# Substitutions in a minibinder against ribosomal silencing factor RsfS

The surface that this binder covered on RsfS, a ribosomal silencing factor from the Terrabacteria group, was a set of strands bordered by loops and helices. Aromatic and aliphatic side chains lay along the strands, with acidic residues and arginines nearby.

Target sequence: MSELGSDNFQVEPSEHPVLDTHTAVRSEESRAMALRVAEVISDTPASDTLVIDIQDLSSVADYFVICSGDNDRQVRAISRELLDRFEEAGLRPRRQEGDPSSGWMVMDYGDVIVHIFNTRQREFYRLEELWAEAPTLLAIQ

The 67-residue binder had two helices, the first lying across the strands and the second ending beside a target loop.

Starting binder sequence: MSRRERRRERRRRRLRREYMRAISRLLKLIGRLPEPGEEAEDPEAEAELRREIAEAREEVREVAAQQ

In silico complex, binder last:
Amino acid sequence: MSELGSDNFQVEPSEHPVLDTHTAVRSEESRAMALRVAEVISDTPASDTLVIDIQDLSSVADYFVICSGDNDRQVRAISRELLDRFEEAGLRPRRQEGDPSSGWMVMDYGDVIVHIFNTRQREFYRLEELWAEAPTLLAIQ
Amino acid sequence: MSRRERRRERRRRRLRREYMRAISRLLKLIGRLPEPGEEAEDPEAEAELRREIAEAREEVREVAAQQ
């Protein structure tokens, strides 16, 4: 039986506000966002998608979502699909850098940062190795 | 949100801006490299550019690793 996309991973939303800290609420919201990003990416030709929980190792964000396209055209397609799908939900990245011709695009969704590489730049940068000690929430080949 | 939490959030946004700026600088430098398969018009200038790229790459990693 073939599996459909990322449908078997369950993200447990917070149904109780965390009365103790804003950090816990932010972390649950950012986790859900990161997994939603991965779900959208899974509908594209992307490969080697990782959702990495960096919140205990970095102040830059709570999650990195990293994925690969085979070439610059796939990087463009992945990025366009992500941007379009989130714009339909009323979300735009606060910043974005790069372009498909550079083989690397970065989208700042606040507490979630998305990295879309072509395979050449993914291998060169090996960004995920910086976070080898961080929990990987999700890995999709 | 407490005063400590607001200060931490301000620091997070600042570091995130620095991360995105470091990436922007790195990408601009990478964009100056010859296309794959093309030879550099000035090999000494390319060698210097690659040194700048390595430095910019390290800056990206350093900002990302801040806690």
């Amino acid at each position: 039986m073939s599996e459909l996309g990322s449908d078997n991973f369950q993200v447990e939303p917070s149904e109780h506000p965390v009365l103790d800290t804003h950090t816990a609420v932010r972390s649950e919201e950012s986790r859900a966002m990161a997994l939603r990003v991965a779900e959208v990416i899974s509908d594209t030709p992307a490969s080697d998608t990782l959702v990495i929980d960096i919140q205990d190792l970095s102040s830059v964000a709570d999650y990195f979502v990293i994925c690969s396209g085979d070439n610059d055209r796939q990087v463009r397609a992945i990025s366009r699909e992500l941007l379009d799908r989130f714009e339909e939900a009323g979300l735009r990245p606060r910043r974005q850098e790069g372009d498909p011709s550079s083989g690397w695009m970065v989208m700042d969704y606040g507490d979630v940062i998305v990295h879309i590489f072509n395979t050449r730049q993914r291998e060169f940068y090996r960004l995920e190795e910086l976070w080898a000690e961080a929990p990987t929430l999700l890995a999709i080949q | 949100m407490s005063r400590r939490e607001r200060r931490r959030e301000r620091r997070r946004r600042r570091l995130r801006r620095e991360y995105m700026r470091a990436i922007s600088r790195l990408l601009k430098l990478i964009g100056r490299l010859p296309e794959p398969g093309e030879e550099a018009e000035d090999p000494e200038a390319e060698a210097e550019l690659r040194r700048e790229i390595a430095e910019a790459r390290e800056e990206v990693r350093e900002v990302a690793a801040q806690q």

Every structure and binding outcome here was computed, and none was measured. Each candidate was made from the current lead, the best design up to that point.

## Candidate 1: E to Q at position 9, Y to M at position 19

Relative to the starting design, this pair was predicted to be highly detrimental to binding. Binder Y19, in the first helix, had rested against target V60, F64, I113 and H115 and hydrogen-bonded to H115. Methionine kept the hydrophobic partners but lost the histidine. Position 9 only grazed target R26 either way, so losing the ring and hydroxyl was the likelier cause, although neither substitution was tested alone.

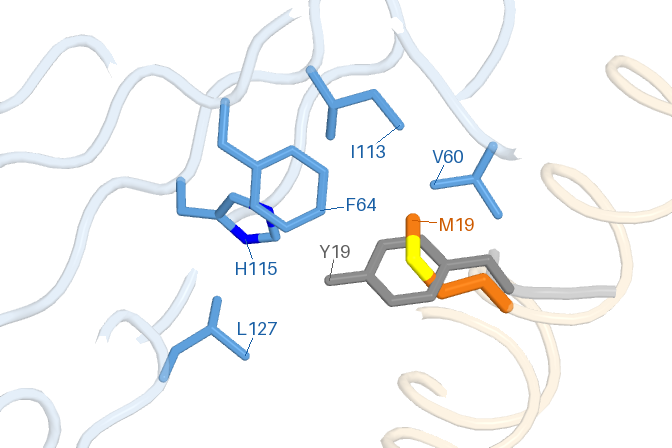
Y to M at position 19, with the old side chain gray, the new one orange, and target residues including F64 and H115 blue. Only one of the repeated predictions is pictured each time, with dashes for its possible hydrogen bonds; the discussion ignores those that don't recur across predictions.

## Candidate 2: A to I at position 65, Q to L at position 67

These substitutions seemed not to matter for predicted binding. Near the binder's C terminus, I65 reached target W131, while L67 kept target L57 and added S58. The extra hydrophobic contact brought no evident benefit, and the current lead stayed.

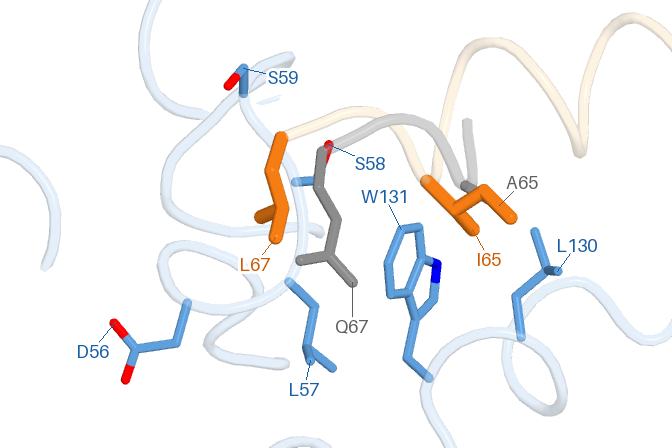
A to I at position 65 and Q to L at position 67, near target L57, S58 and W131.

## Candidate 3: A to P at position 64

In modelled binding, the proline variant was impaired. Like alanine, binder P64 touched target W131 and made a backbone hydrogen bond to S58, and it also reached V60. However, binder Q66 lost its backbone pairing with target S59, and binder Q67 left target L57. Proline's rigid ring may have redirected the tail as it emerged from the second helix.

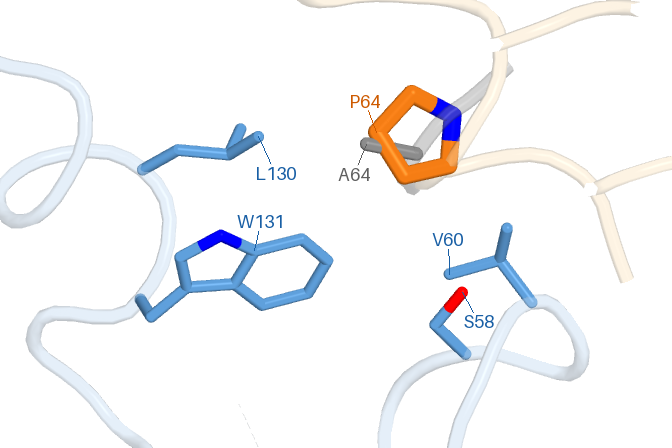
A to P at position 64, near target S58, V60 and W131.

## Candidate 4: R to K at position 16

The lysine variant was expected to bind less tightly than the current lead. Binder R16, in the first helix, had formed salt bridges with target D108 and D111 and hydrogen bonds to the backbone of V60 and G110. Lysine kept D108 and G110 but lost D111 and V60. Charge alone apparently could not replace arginine's broad, branched hydrogen-bonding group.

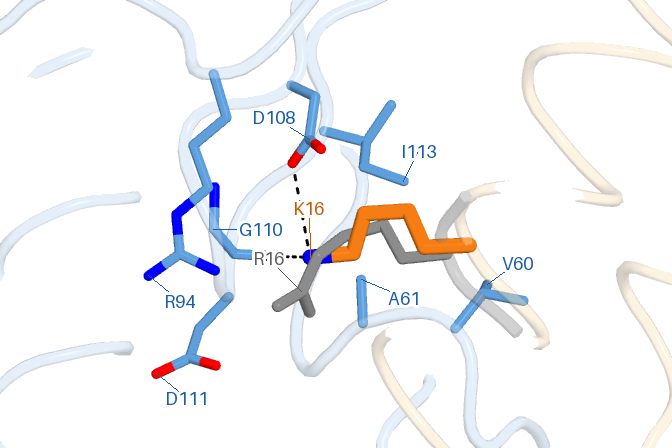
R to K at position 16, near target V60, D108, G110 and D111.

## Candidate 5: Y to L at position 19, S to T at position 24

With this pair, predicted affinity fell sharply. The binder could not be placed reliably, so its new contacts were unknown. Leucine could not supply the hydrogen bond from binder Y19 to target H115, and threonine added a branch where binder S24 had bonded to target E97. Either could have contributed.

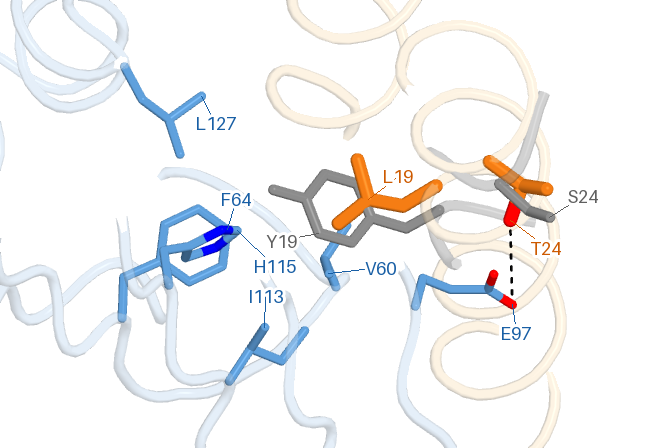
Y to L at position 19 and S to T at position 24, with target F64, E97 and H115.

## Candidate 6: A to K at position 64

Lysine here was predicted to be severely detrimental to binding. No dependable arrangement of the complex emerged. Binder A64 had sat against target W131 with its backbone bonded to S58, a setting that plausibly could not accommodate a long, charged side chain.

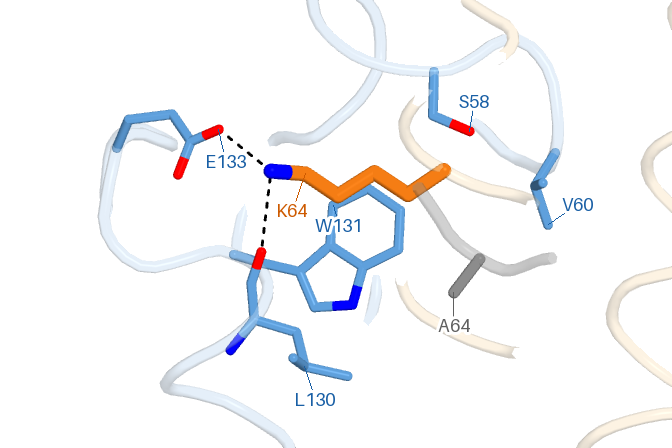
A to K at position 64, with target S58, V60 and W131.

## Candidate 7: R to E at position 21, Q to R at position 67

This pair seemed to help predicted binding, and both substitutions entered the current lead. In the first helix, binder R21 had lacked a lasting partner, whereas E21 met the oppositely charged target R95. In the tail, binder R67 kept target L57 and added hydrogen bonds to the backbone of target D56 and, through its own backbone, to target S59. Better charge matching, a better secured tail, or both could explain the gain.

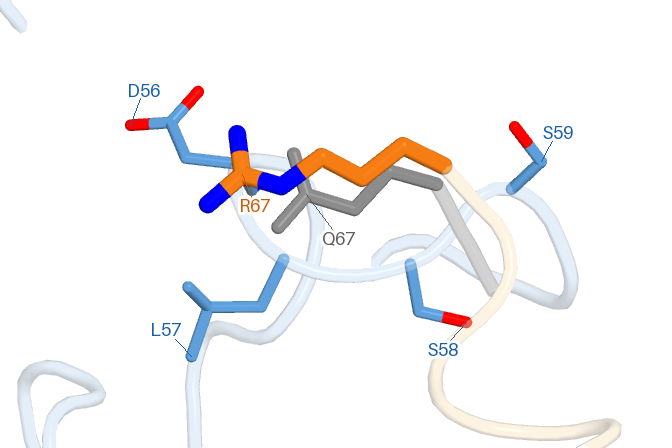
Q to R at position 67, near target D56, L57 and S59.

## Candidate 8: R to K at position 12

In computed binding, the lysine variant was essentially unchanged, and it was not kept. Binder K12, in the first helix, reproduced arginine's salt bridges with target D62 and D111 and its contact with S59. Here, unlike at position 16, either positive side chain appeared sufficient.

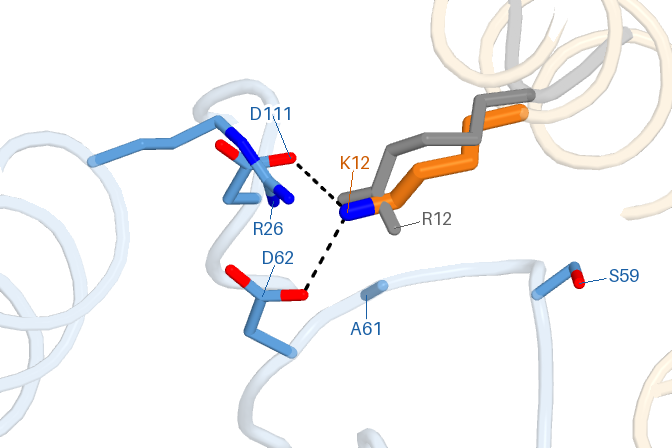
R to K at position 12, near target S59, D62 and D111.

## Candidate 9: S to G at position 24, R to I at position 57

This variant was expected to bind more tightly than the current lead, and replaced it. Binder G24 gave up serine's hydrogen bond to target E97. In the second helix, binder I57 stayed against target Y125 without arginine's bond to its backbone. Packing also lapsed between binder Y19 and target H115, and between binder I23 and target W104. These losses did not explain the gain, though a nonpolar side chain might have suited the target tyrosine better.

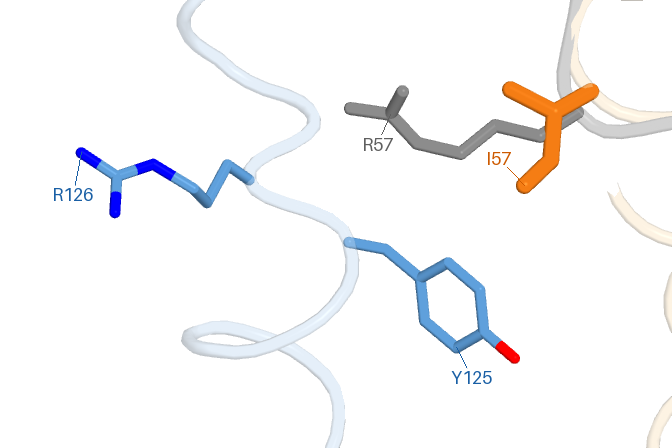
R to I at position 57, near target Y125 and R126.

## Candidate 10: R to K at position 12

With lysine tried in the new background, predicted affinity stayed about where it was. Binder K12 held target S59 and D62 but lost R26 and the D111 salt bridge, and binder E5 left target H22. Those contacts appeared dispensable, and the current lead kept its arginine.

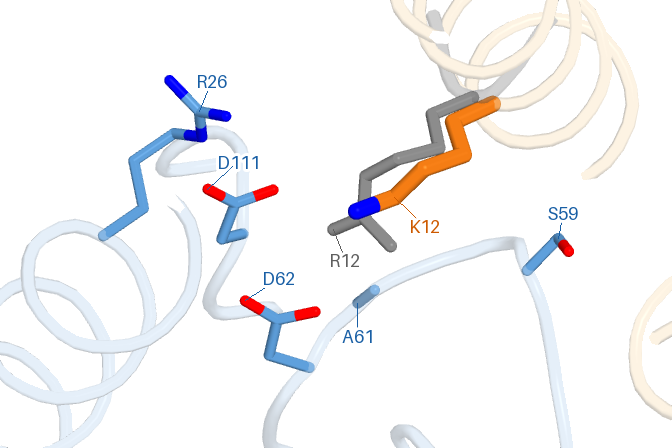
R to K at position 12, near target R26, D62 and D111.

## Candidate 11: G to T at position 24, R to H at position 67

Together these were predicted to be strongly detrimental to binding. Binder T24 restored the hydrogen bond to target E97, while binder H67 contacted target D56, L57 and S58 but lost the backbone bond to S59. Binder R11 also lost its bond to target S59, and binder E9 its salt bridge with target R26. These losses may have outweighed the gains, but neither substitution could be blamed individually.

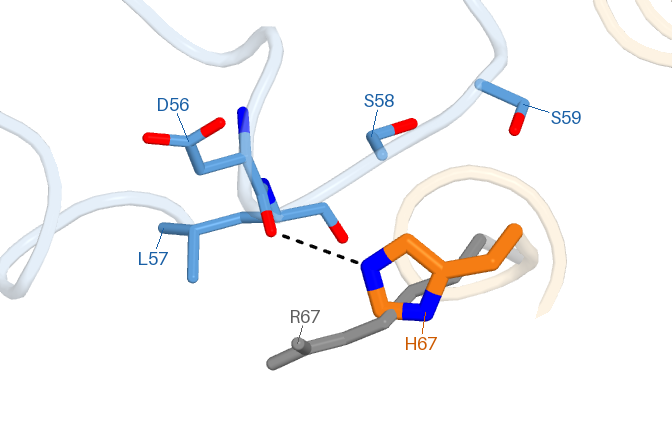
R to H at position 67, near target D56, L57, S58 and S59.

## Candidate 12: E to H at position 5, M to E at position 20

This pair seemed to hurt predicted binding badly, and the binder's placement became uncertain. In the first helix, binder E5 had touched target H22, and binder M20 had lain among target R95, E97, V106 and D108. A carboxylate placed between acidic neighbors could have been repelled, although the histidine might also have mattered.

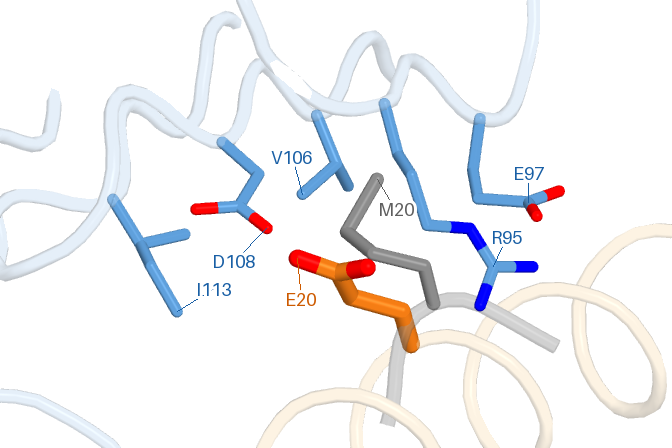
M to E at position 20, with target R95, E97, V106 and D108.

## Candidate 13: G to A at position 31

As far as modelled binding went, the alanine variant was much the same, and it was not adopted. Neither residue made lasting contact with the target from this first-helix position, and alanine's greater helix propensity brought no visible advantage.

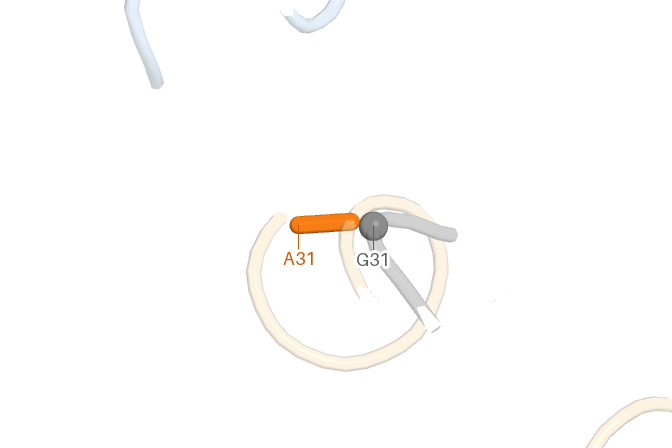
G to A at position 31, with no target residue near enough to draw.

## Candidate 14: R to W at position 8

The tryptophan variant was expected to bind about as tightly as the current lead, which stayed. Early in the first helix, binder R8 had only brushed target L19, whereas W8 lay against target H16, P17 and R26. Covering this peripheral surface apparently added little.

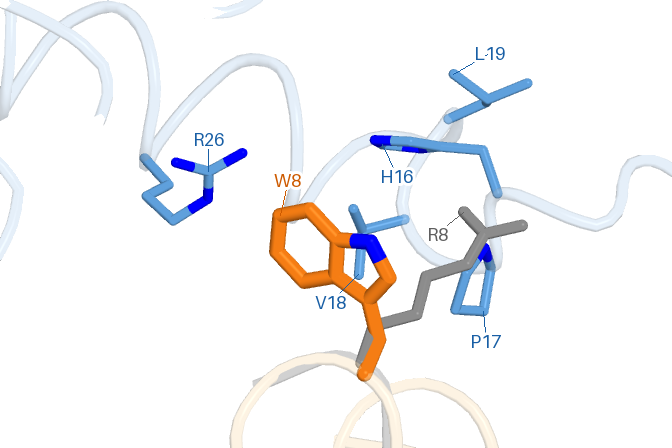
R to W at position 8, near target H16, P17 and R26.

## Candidate 15: I to M at position 23

With methionine, predicted affinity rose, and the substitution was carried forward. Binder I23, in the first helix, had touched target E97 and V106. M23 kept V106 and reached target W104 and H115, while binder Y19 regained its packing against H115. The longer, flexible side chain probably fitted this aromatic patch better than branched isoleucine did.

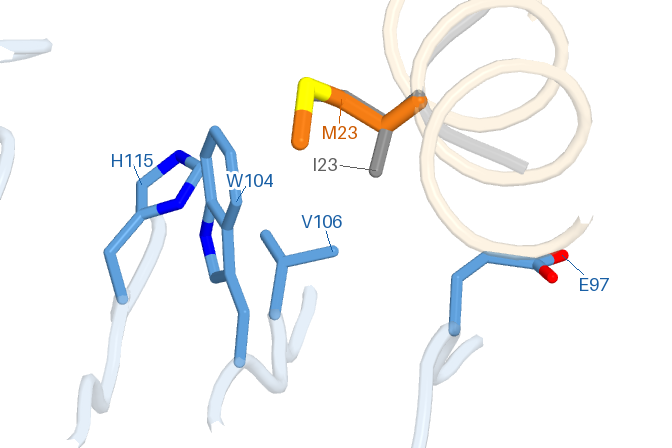
I to M at position 23, near target W104, V106 and H115.

## Candidate 16: A to V at position 65

Valine was likely neutral for predicted binding and was not retained. Binder A65 had scarcely reached target L57, whereas V65 met target P17 and L130. Elsewhere, binder R16 lost its salt bridge with target D111, so gains and losses may have cancelled.

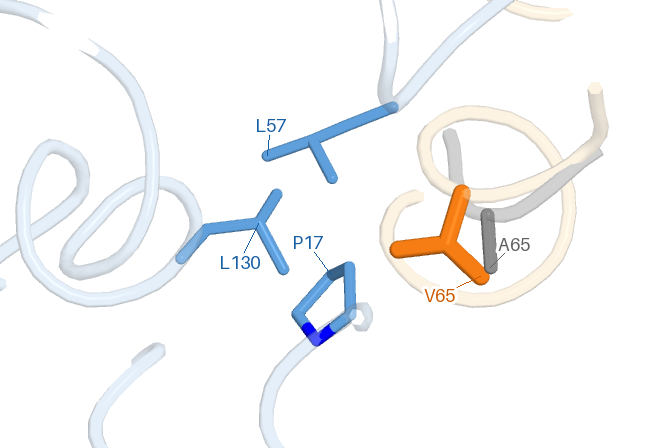
A to V at position 65, with the old binder laid onto the new pose, near target P17, L57 and L130.

## Candidate 17: L to M at position 27, A to S at position 64

These substitutions seemed to hurt computed binding. In the first helix, binder M27 kept target E97 and W104 and exchanged G98 for M105 and V106. Binder S64 kept alanine's partners. The contacts offered no clear explanation, though a polar hydroxyl against target W131 might have been unfavorable.

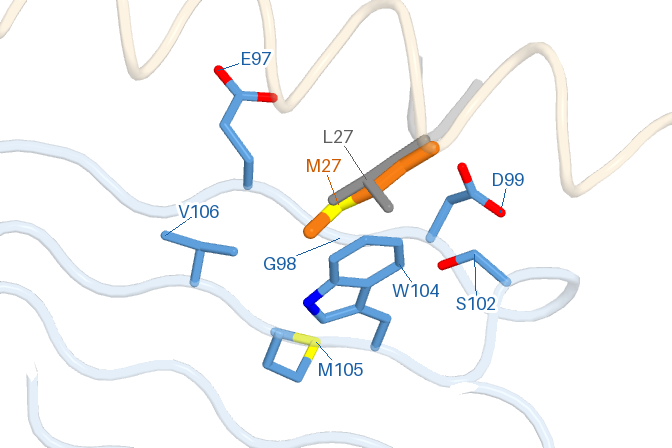
L to M at position 27, near target E97, G98, W104 and V106.

## Candidate 18: L to M at position 15, A to G at position 64

In predicted binding, this variant was about level with the current lead and did not replace it. Binder M15, in the first helix, settled against target S59, which leucine had only skimmed. Binder G64 lost target W131 but kept its backbone bond to S58, suggesting that smallness mattered more there than touching the tryptophan, unless methionine compensated.

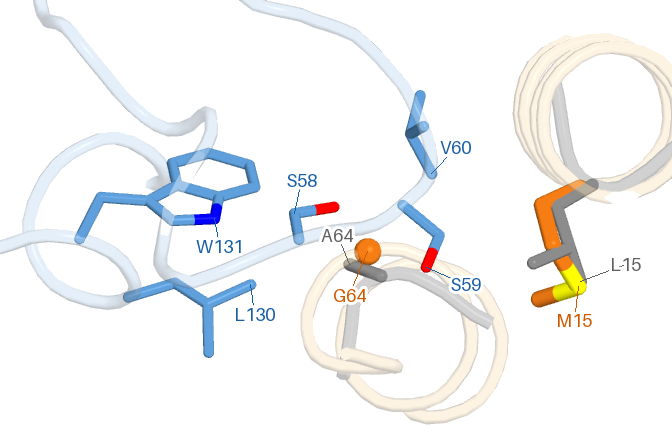
L to M at position 15 and A to G at position 64, near target S58, S59 and W131.

## Candidate 19: E to Y at position 35

With tyrosine, modelled affinity hardly moved, and the substitution was not kept. In the loop between the helices, binder E35 had made only glancing contact with target S101 and R120. Y35 hydrogen-bonded to target D72, N118 and the backbone of S101 and G103, and leaned on R120 and Q121. Meanwhile binder Y19 lost its packing against target H115. Burying polar groups costs them their bonds to water, which may have offset the gains.

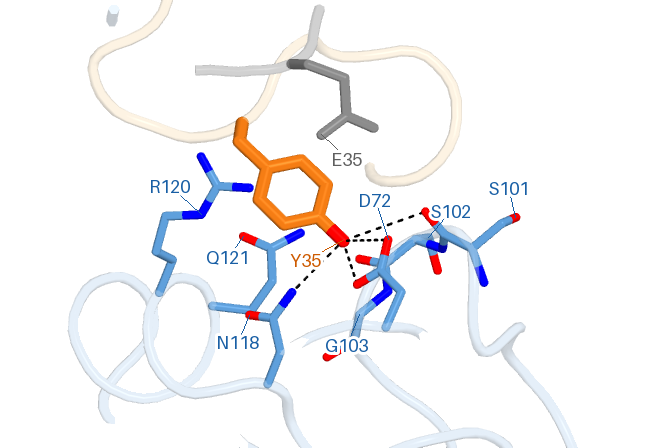
E to Y at position 35, with the old binder laid onto the new pose, near target D72, N118 and R120.

## The resulting design

Candidate 15 was the best overall and was predicted to bind far better than the start. It carried R to E at position 21, I to M at position 23, S to G at position 24, R to I at position 57 and Q to R at position 67, and its interface was modelled with confidence.

Final binder sequence: MSRRERRRERRRRRLRREYMEAMGRLLKLIGRLPEPGEEAEDPEAEAELRREIAEAIEEVREVAAQR

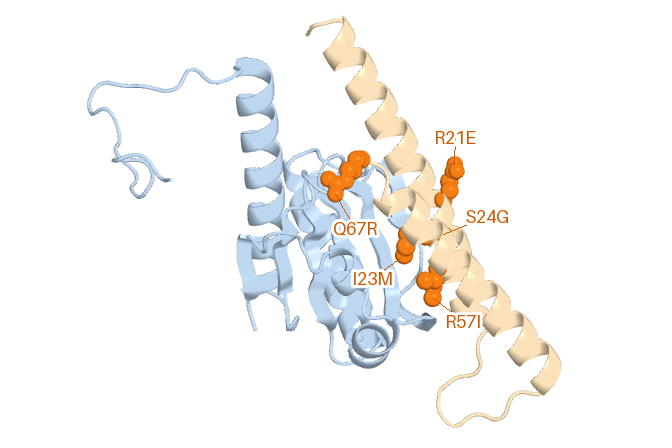
The whole final complex, with the target pale blue, the binder pale orange and side chains that differ from the start as orange spheres.

## What RsfS wanted from a binder

The predictions favored a hydrophobic face on the first helix, laid across the target's strands. Binder Y19 covered target V60, F64 and I113 while bonding to H115, binder M20 and M23 met target V106, and binder M23, L26, L27 and I30 gathered around target W104. Beside that patch, they favored arginine at position 16 for target D108 and D111, while arginine or lysine served at position 12 for target D62.

A small residue, alanine or possibly glycine, suited position 64, with the tail hydrogen-bonded along the target loop from D56 to S59. Binder E21 opposite target R95 was favored together with binder R67, and binder I57 against target Y125 together with binder G24, though none was tested alone.

The predictions disfavored lysine at position 16 and proline or lysine at position 64. Candidates that replaced binder Y19, put threonine at position 24 or put glutamate at position 20 fared far worse, always alongside another substitution. Extra contacts at positions 8, 35 and 65 left predicted binding about the same, whereas refitting position 23 within the central patch improved it.